Interviewer: The target is glutaredoxin 1 from Faunimonas pinastri: MANFRVYGFETCPFCKRALNMLLLDGATIDYVKLPTLEERTAWMDERGFVDGDRTFPKVYLVDKEQEVLIGGSDALELYLHTQRAIDEQIAA

The starting nanobody, numbered sequentially along its chain, is: QVKLEESGGGLVQAGGSLRLSCAASERVFRRNNIAWFRQAPGAEREFVAVISRDGRSTYYADSVKGRFTISRDNAKVTVYLQMNNLKREDTAVYFCAVSAIKDLETSPDDYFYWGQGTQVTVSS

Structure prediction before any mutation:
């Protein structure tokens, strides 16, 4: 069961950072590779990303019927840190 | 910490068999695809086989297909590589590696944690 979807490419260091963080969190990753600049540009255009938001990775939370944007690797780090804090409170 | 430990390597005559083991923590084992790669002296790491985290899907390099079998034992928290009809070309250090990517990847770049390796030497 995939919990996250990552759009990125093989030579992208921040994509590798995101994948590693998700592995350590115990998540399953649906990694969608966009290997060429043409593919990445078309994907960004289709999704409506503009200006400074045209960066990779794009990390989404996958929940049943929908894909919810978390952001890039920095946003993912914050998201995972926040989720661990919530989980600790529920367990207490 | 992701920790992988290979075992089962050794010296074997051509045509013989060996079984390699890859042990991991239960969480790592249950949540990740696990692959075997190998590296001969002076060569790059070469994909050998991969098994999905649920054990239902496998994929093999053409050079080992029909001779090697990858499997999981959930009770022992171990992935095995059964190597039959070994050839001199199979001589290498064998590594297990894990990936949280759901697809069965064959590139070393898609695997993030690796064991220390176990030597397999096939003699004539």
């Amino acid at each position: 069961m995939a919990n996250f979807r990552v759009y990125g490419f093989e030579t992208c260091p921040f994509c590798k950072r995101a994948l590693n963080m998700l592995l350590l969190d115990g998540a399953t990753i649906d990694y969608v590779k966009l290997p060429t600049l043409e593919e990445r540009t078309a994907w960004m255009d289709e999704r409506g990303f503009v200006d400074g938001d045209r960066t990779f990775p794009k990390v989404y939370l996958v929940d049943k019927e929908q894909e919810v944007l978390i952001g890039g690797s920095d946003a993912l780090e914050l998201y995972l840190h926040t989720q661990r804090a919530i989980d600790e409170q529920i367990a207490a | 910490q992701v920790k992988l430990e290979e075992s089962g390597g050794g010296l074997v005559q051509a045509g013989g068999s060996l079984r390699l083991s890859c042990a991991a923590s239960e969480r790592v084992f249950r949540r990740n695809n696990i692959a075997w790669f190998r590296q001969a002296p002076g060569a790059e790491r070469e994909f050998v086989a991969v098994i999905s985290r649920d054990g239902r899907s496998t994929y093999y390099a053409d050079s080992v297909k029909g001779r090697f079998t990858i499997s999981r034992d959930n009770a022992k928290v171990t992935v095995y590589l059964q190597m039959n009809n070994l050839k001199r070309e199979d001589t290498a250090v064998y590594f297990c590696a894990v990936s949280a990517i759901k697809d069965l990847e064959t590139s070393p770049d898609d695997y993030f944690y690796w064991g220390q390796g176990t030597q397999v030497t096939v003699s004539s």

Designer: All structures and outcomes here are computed, with effects on binding inferred from predicted complexes rather than measured.

Interviewer: What does the first trial, p.Ala100Asp + p.Lys102Glu in CDR3, do?

Designer: It ranks far lower than the starting design, which remains the reference, our running best. There, binder Ala100 rests against target Leu23 and Ile29, Lys102 lies against Ile29 and Asp30, and both form backbone hydrogen bonds with Ile29. The variant has no reliable predicted placement. Plausibly, one new carboxylate is buried among hydrophobic groups while the other is repelled by target Asp30.

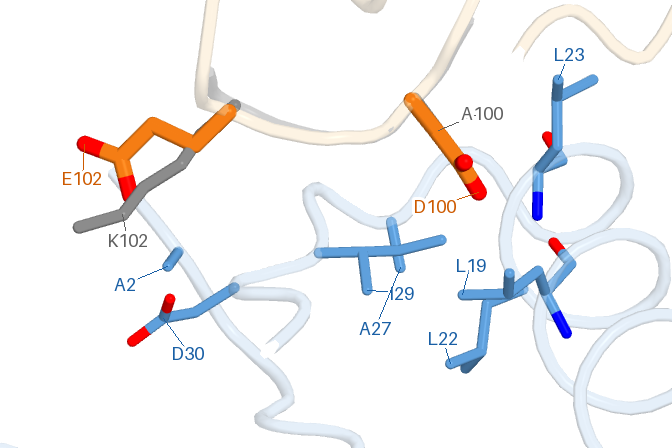
p.Ala100Asp + p.Lys102Glu overlaid on the earlier pose near target Leu23, Ile29 and Asp30, with old side chains gray, new ones orange and target residues blue. Here and below, any dashes link polar atoms that lie close in one sampled model; the text follows the consensus of the predictions, so the two can differ.

Interviewer: And p.Asp109Ser, further along CDR3?

Designer: This ranks higher and becomes the reference. The aspartate only grazed target Lys16, whereas the serine sits against target Glu10 and hydrogen bonds to it. Binder Asp110 also loses its close approach to Glu10. A neutral hydroxyl probably suits this acidic neighbor better than another negative charge.

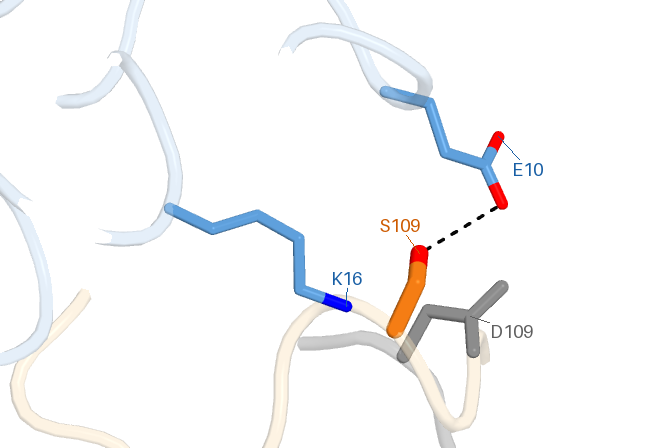
p.Asp109Ser with target Glu10 and Lys16.

Interviewer: What about p.Tyr113Val, at the end of that loop?

Designer: It ranks far lower. The tyrosine hydrogen bonds to target Asn20 and covers Leu23 and Leu24, while valine reaches only Leu23. Binder Val2 picks up Leu24, but Asp110 again approaches target Glu10. With the loop as it stands, the tyrosine's reach and hydroxyl seem hard to replace.

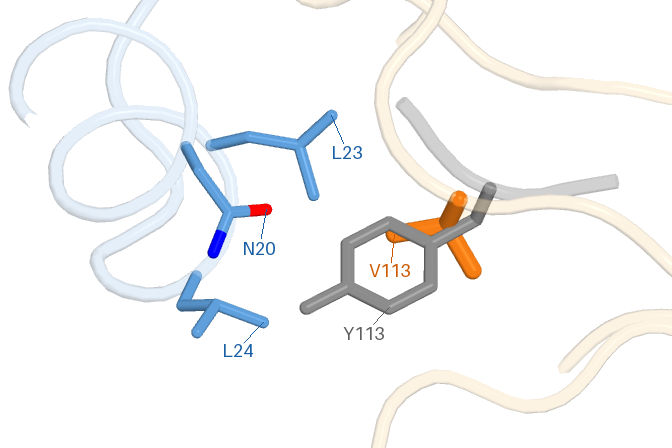
p.Tyr113Val with target Asn20, Leu23 and Leu24.

Interviewer: How does p.Ala100Val fare?

Designer: Far lower, with no dependable model of the complex. Valine is hydrophobic too, so size is the likely problem. Where the binder's backbone pairs with target Ile29, there may be little room for a branched side chain.

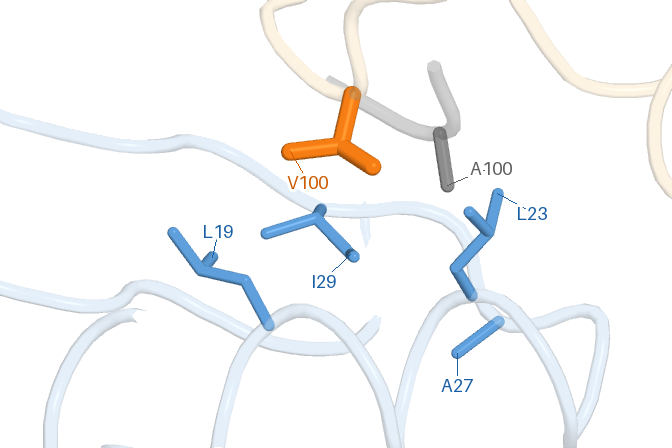
p.Ala100Val with target Leu19, Leu23, Ala27 and Ile29.

Interviewer: Next is p.Ser99Thr + p.Asp110Asn, both in CDR3.

Designer: The ranking is about level, so the reference stays. Either residue at 99 merely brushes target Leu23. Binder position 110 trades a salt bridge with target Lys33 for a hydrogen bond to Glu10, while Ser109 loses its hold on Glu10. The gains and losses may simply cancel.

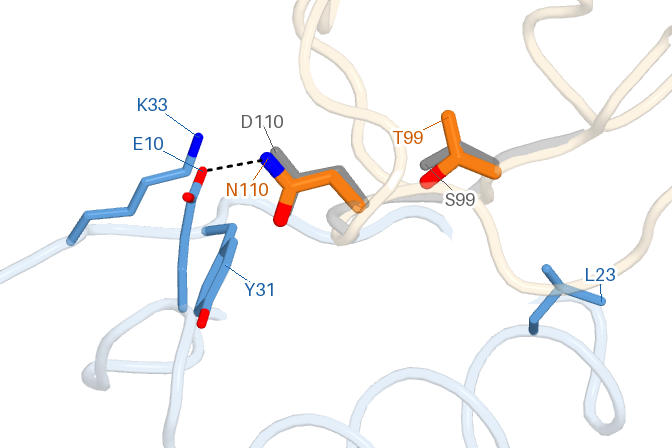
p.Ser99Thr + p.Asp110Asn with target Glu10, Leu23, Tyr31 and Lys33.

Interviewer: And p.Arg30Ser + p.Asp110Trp?

Designer: The pair ranks higher, and both mutations carry forward. Binder position 30, in CDR1, makes no lasting contact either way. Trp110 gives up the salt bridge but spreads across target Glu10, Leu19, Tyr31 and Lys33, and binder Ile101 gains Leu19. The broad indole ring could explain the improvement, although neither mutation is tested alone.

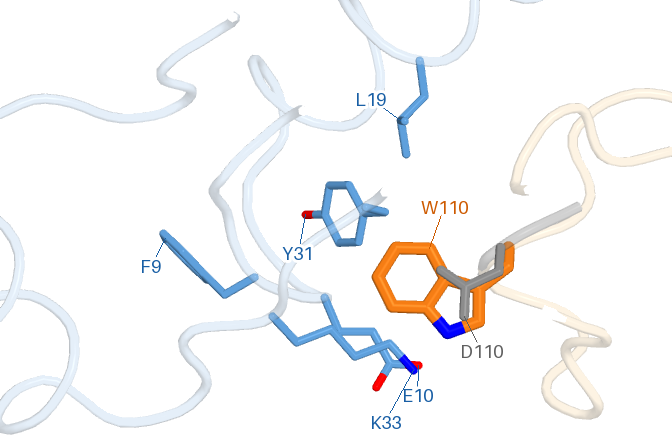
p.Asp110Trp with target Glu10, Leu19, Tyr31 and Lys33.

Interviewer: What happens with p.Ser99Trp + p.Phe112Tyr in CDR3?

Designer: They rank far lower, and the binder's position becomes uncertain. In the reference, Ser99 skims target Leu23, and Phe112 lies along the target helix at Lys16, Leu19 and Asn20. The added bulk may crowd that helix, but I cannot separate the two effects.

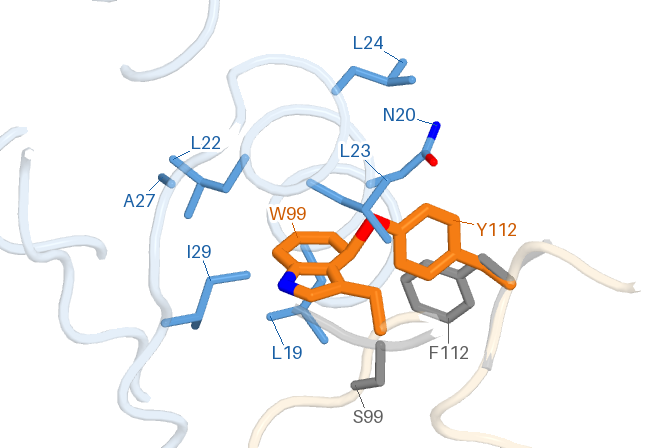
p.Ser99Trp + p.Phe112Tyr overlaid on the earlier pose near target Leu19, Asn20 and Leu23.

Interviewer: Then p.Arg53Asp + p.Glu105Asp?

Designer: That variant ranks far lower. In CDR2, Arg53 hydrogen bonds to target Thr28, while the short aspartate finds no steady partner. In CDR3, Asp105 keeps the salt bridge to target Lys33, and Asp103 joins in. However, binder Ala100 loses its contacts with target Leu23 and Ile29, including the backbone bond. Extra charge pairing apparently cannot make up for a loosened center.

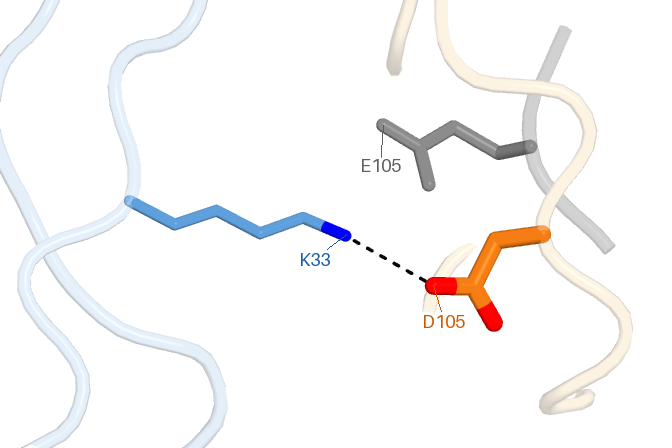
p.Glu105Asp with target Lys33.

Interviewer: How about p.Phe112Pro + p.Tyr113Ser?

Designer: It ranks far higher, giving a new reference with both mutations. Pro112 sits against target Asn20 and Leu23, leaving Lys16 and Leu19. Ser113 loses the tyrosine's bond to Asn20 and only grazes Leu23. Meanwhile, binder Val2 and Val98 close onto Leu23, and Arg31 gains a hydrogen bond to the backbone of target Gly26.

Removing both rings may let the binder settle differently around Leu23, perhaps helped by proline's rigidity. The tyrosine that mattered beside Phe112 is dispensable in this combination.

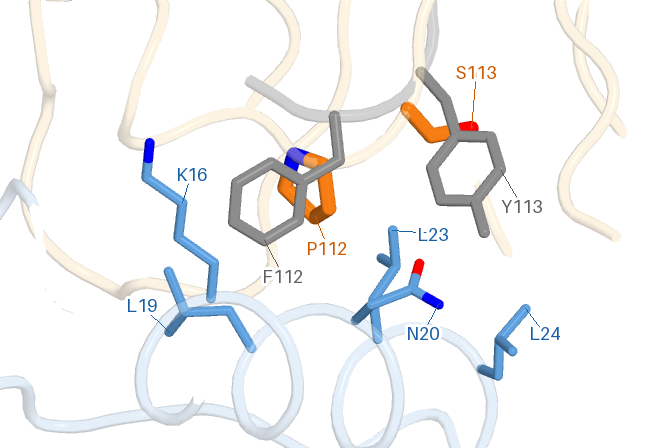
p.Phe112Pro + p.Tyr113Ser with target Lys16, Leu19, Asn20, Leu23 and Leu24.

Interviewer: Where does p.Val98Phe + p.Ser109Gly land?

Designer: Far lower than the reference. Phe98 hardly reaches target Leu23, which valine fitted against, and Gly109 holds target Glu10 only through a backbone hydrogen bond. Binder Val2 also leaves Leu23, and Arg31 loses its bond to target Gly26. The pair seems to undo much of the closer fit.

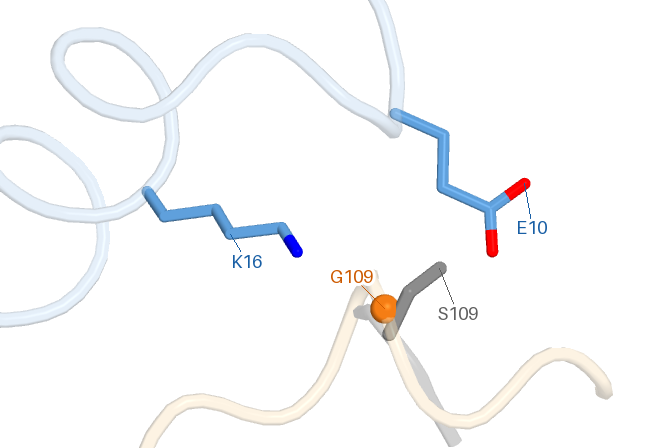
p.Ser109Gly with target Glu10 and Lys16.

Interviewer: What does p.Asn32Phe do in CDR1?

Designer: It ranks lower. The asparagine lightly touches target Leu23 and Ala27, while the ring makes fuller contact with Leu23 and Gly26. Yet binder Arg27 loses its hydrogen bond to the backbone of target Asp25, suggesting that accommodating the ring disturbs CDR1.

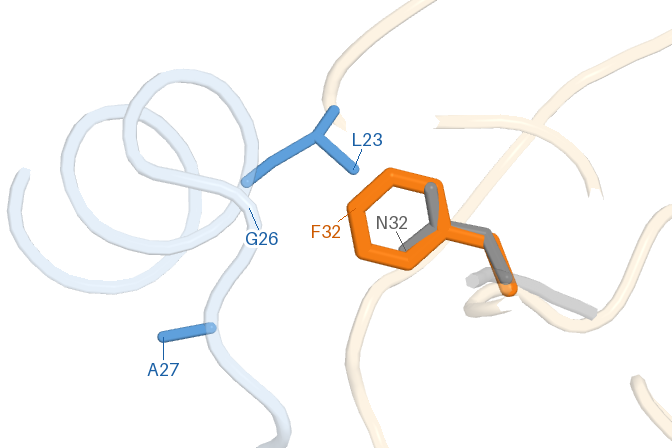
p.Asn32Phe with target Leu23, Gly26 and Ala27.

Interviewer: And p.Ile101Met + p.Ser109Arg in CDR3?

Designer: Together they rank far lower, with no trustworthy binding arrangement. Binder Ile101 normally nestles among target Leu19, Ile29 and Tyr31, and Ser109 bonds to Glu10. Flexible methionine may fit poorly, or arginine may be too long despite a charge that complements Glu10.

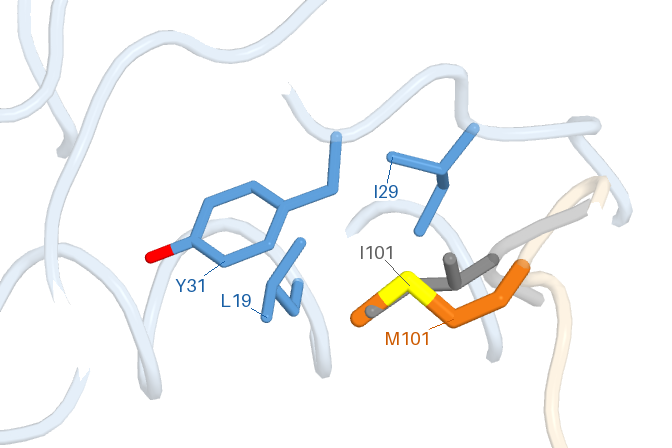
p.Ile101Met with target Leu19, Ile29 and Tyr31.

Interviewer: What about p.Ser109Lys + p.Trp110Ile?

Designer: The ranking is lower. Lys109 only skirts target Glu10, Thr11 and Lys16, forming no salt bridge. Ile110 keeps Glu10 but loses the tryptophan's contacts with target Tyr31 and Lys33. Binder Lys102 also loses its salt bridge to target Asp30. Reduced coverage and weaker polar pairing could both contribute.

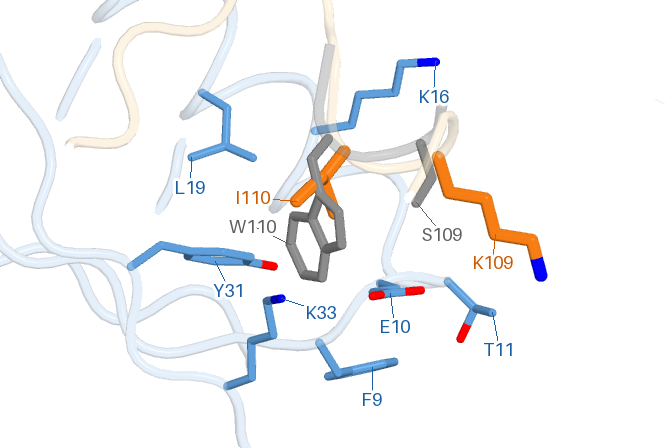
p.Ser109Lys + p.Trp110Ile with target Glu10, Thr11, Lys16, Tyr31 and Lys33.

Interviewer: How does p.Arg31Lys + p.Ser109Trp compare?

Designer: It ranks lower. In CDR1, Lys31 preserves the arginine's contacts with target Gly26. Trp109 drops the hydrogen bond to target Glu10 but covers Glu10, Thr11, Cys15, Lys16 and Leu19, adding a backbone bond with Lys16. However, binder Ile101 loses target Leu19 and Tyr31, and the salt bridge from Lys102 to target Asp30 disappears. New surface at the edge seems to come at the center's expense.

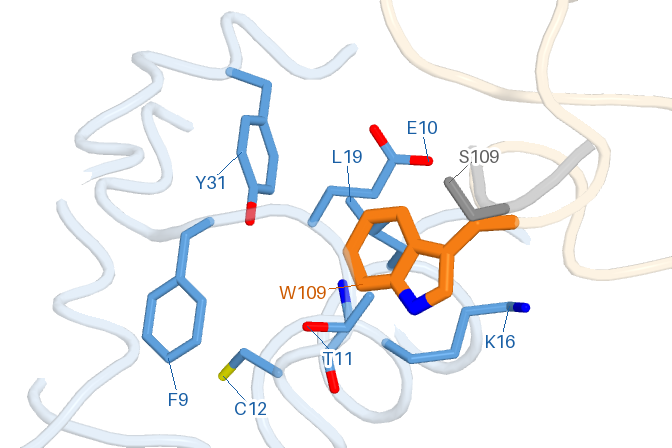
p.Ser109Trp with target Glu10, Thr11, Lys16 and Leu19.

Interviewer: Next, p.Arg31Leu + p.Ile101Lys?

Designer: This ranks far lower and yields no convincing complex. Leucine's side chain cannot replace the arginine's hydrogen bond to target Gly26, and lysine would bring a charge into the hydrophobic patch of target Leu19, Ile29 and Tyr31. Either could be responsible.

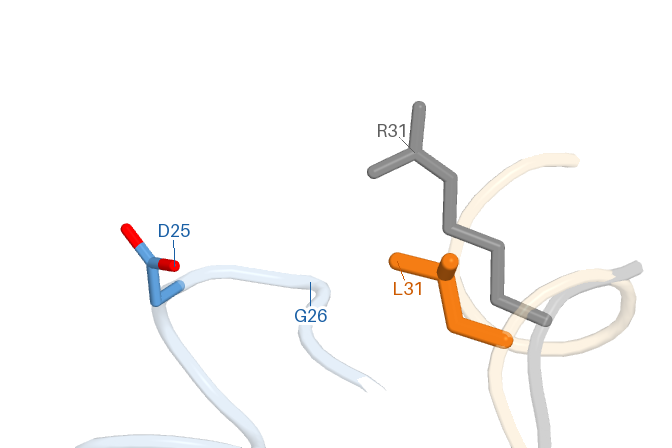
p.Arg31Leu overlaid on the earlier pose near target Asp25 and Gly26.

Interviewer: And p.Ile101Leu alone?

Designer: It comes out lower in the ranking. Leucine touches the same target residues, Leu19, Ile29 and Tyr31, and binder Trp110 even gains Leu19. The contacts don't explain the drop, though isoleucine's branching near the backbone may better suit a strand-like stretch.

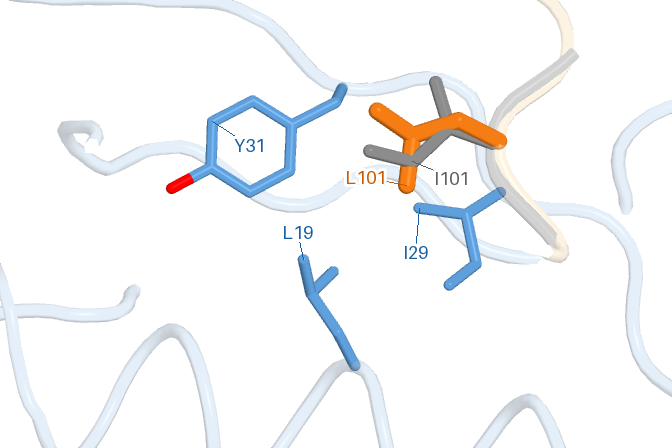
p.Ile101Leu with target Leu19, Ile29 and Tyr31.

Interviewer: What comes of p.Arg53Lys + p.Ile101Phe?

Designer: A far lower ranking, with no clear docking position. Lysine keeps the charge but may not reproduce the arginine's bond to target Thr28. Phenylalanine may overfill the space between target Leu19, Ile29 and Tyr31.

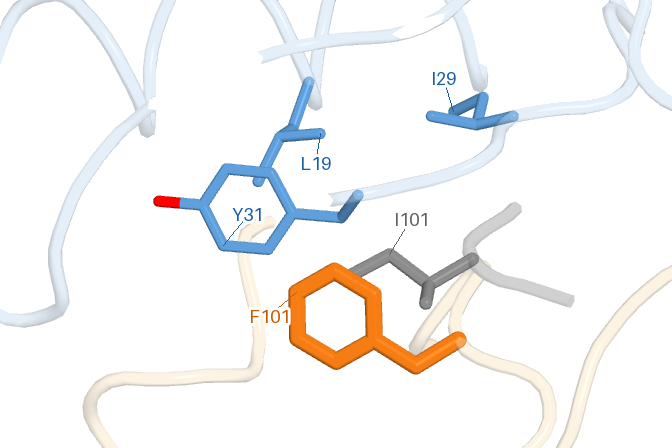
p.Ile101Phe with target Leu19, Ile29 and Tyr31.

Interviewer: And p.Asn32Phe + p.Lys102Asp?

Designer: These rank far lower. Phe32 again meets target Leu23 and Gly26, with binder Arg27 losing target Asp25. Asp102 forfeits the lysine's backbone bond to target Ile29 and salt bridge to Asp30, only brushing Thr28 and Ile29. Binder Arg53 also loses its bond to Thr28. Since p.Asn32Phe alone costs less, the charge reversal beside Asp30 probably adds to the damage.

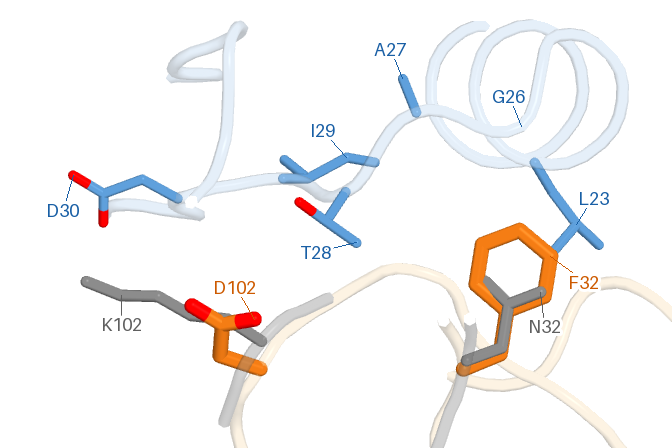
p.Asn32Phe + p.Lys102Asp with target Leu23, Gly26, Thr28, Ile29 and Asp30.

Interviewer: How does p.Ala100Asp + p.Ile101Asn do?

Designer: It ranks far lower, and no credible placement emerges. Both binder positions face the hydrophobic surface formed by target Leu19, Leu23, Ile29 and Tyr31. Polar side chains there would probably shed water without finding good partners.

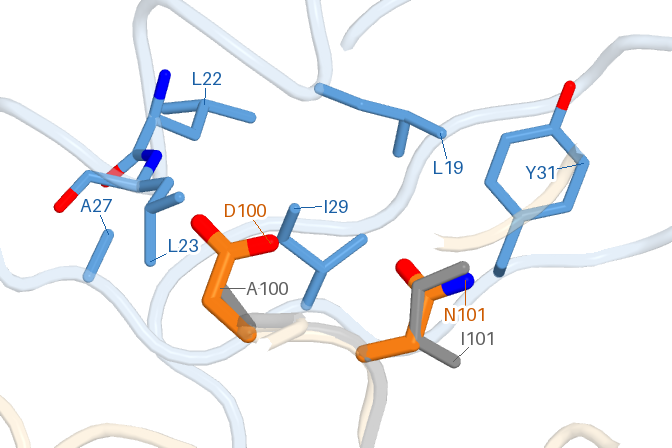
p.Ala100Asp + p.Ile101Asn overlaid on the earlier pose near target Leu19, Leu23, Ile29 and Tyr31.

Interviewer: Which design ranks highest overall?

Designer: The one carrying p.Arg30Ser + p.Asp109Ser + p.Trp110 in place of Asp110 from p.Asp110Trp, completed by p.Phe112Pro + p.Tyr113Ser. It ranks far higher than the start, and its interface is predicted with confidence: QVKLEESGGGLVQAGGSLRLSCAASERVFSRNNIAWFRQAPGAEREFVAVISRDGRSTYYADSVKGRFTISRDNAKVTVYLQMNNLKREDTAVYFCAVSAIKDLETSPSWYPSWGQGTQVTVSS

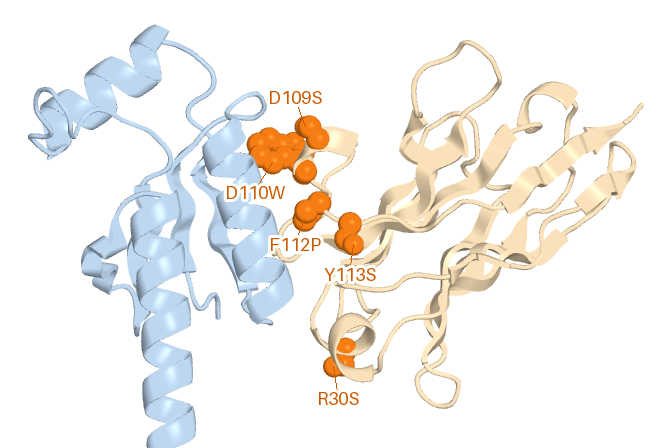
The whole final complex, with the target pale blue, the binder pale orange and side chains that differ from the start as orange spheres.

Interviewer: So what does this target want from a binder?

Designer: The predictions favor a CDR3 whose backbone pairs with target Ile29 through binder positions 100 and 102. That stretch does best with a tiny alanine at 100, isoleucine at 101 against the hydrophobic patch, and lysine at 102 facing target Asp30.

On one flank, they favor a small hydroxyl at binder 109, joining Ser107 in bonding to target Glu10, and a broad aromatic at 110 over target Tyr31 and Lys33. Binder Glu105 supplies a salt bridge to Lys33. On the other, compact Pro112 with Ser113 accompanies a close fit of binder Val2 and Val98 around target Leu23. Binder Arg27, Arg31 and Arg53 add hydrogen bonds to target Asp25, Gly26 and Thr28.

The predictions argue against bulk or polarity at binder 100 and 101, acids at 102 and 109, and large rings at 32, 98, 99 or 109, though much of that evidence comes from paired mutations. Added contact is not expected to strengthen binding when it costs the central fit or the surrounding hydrogen bonds.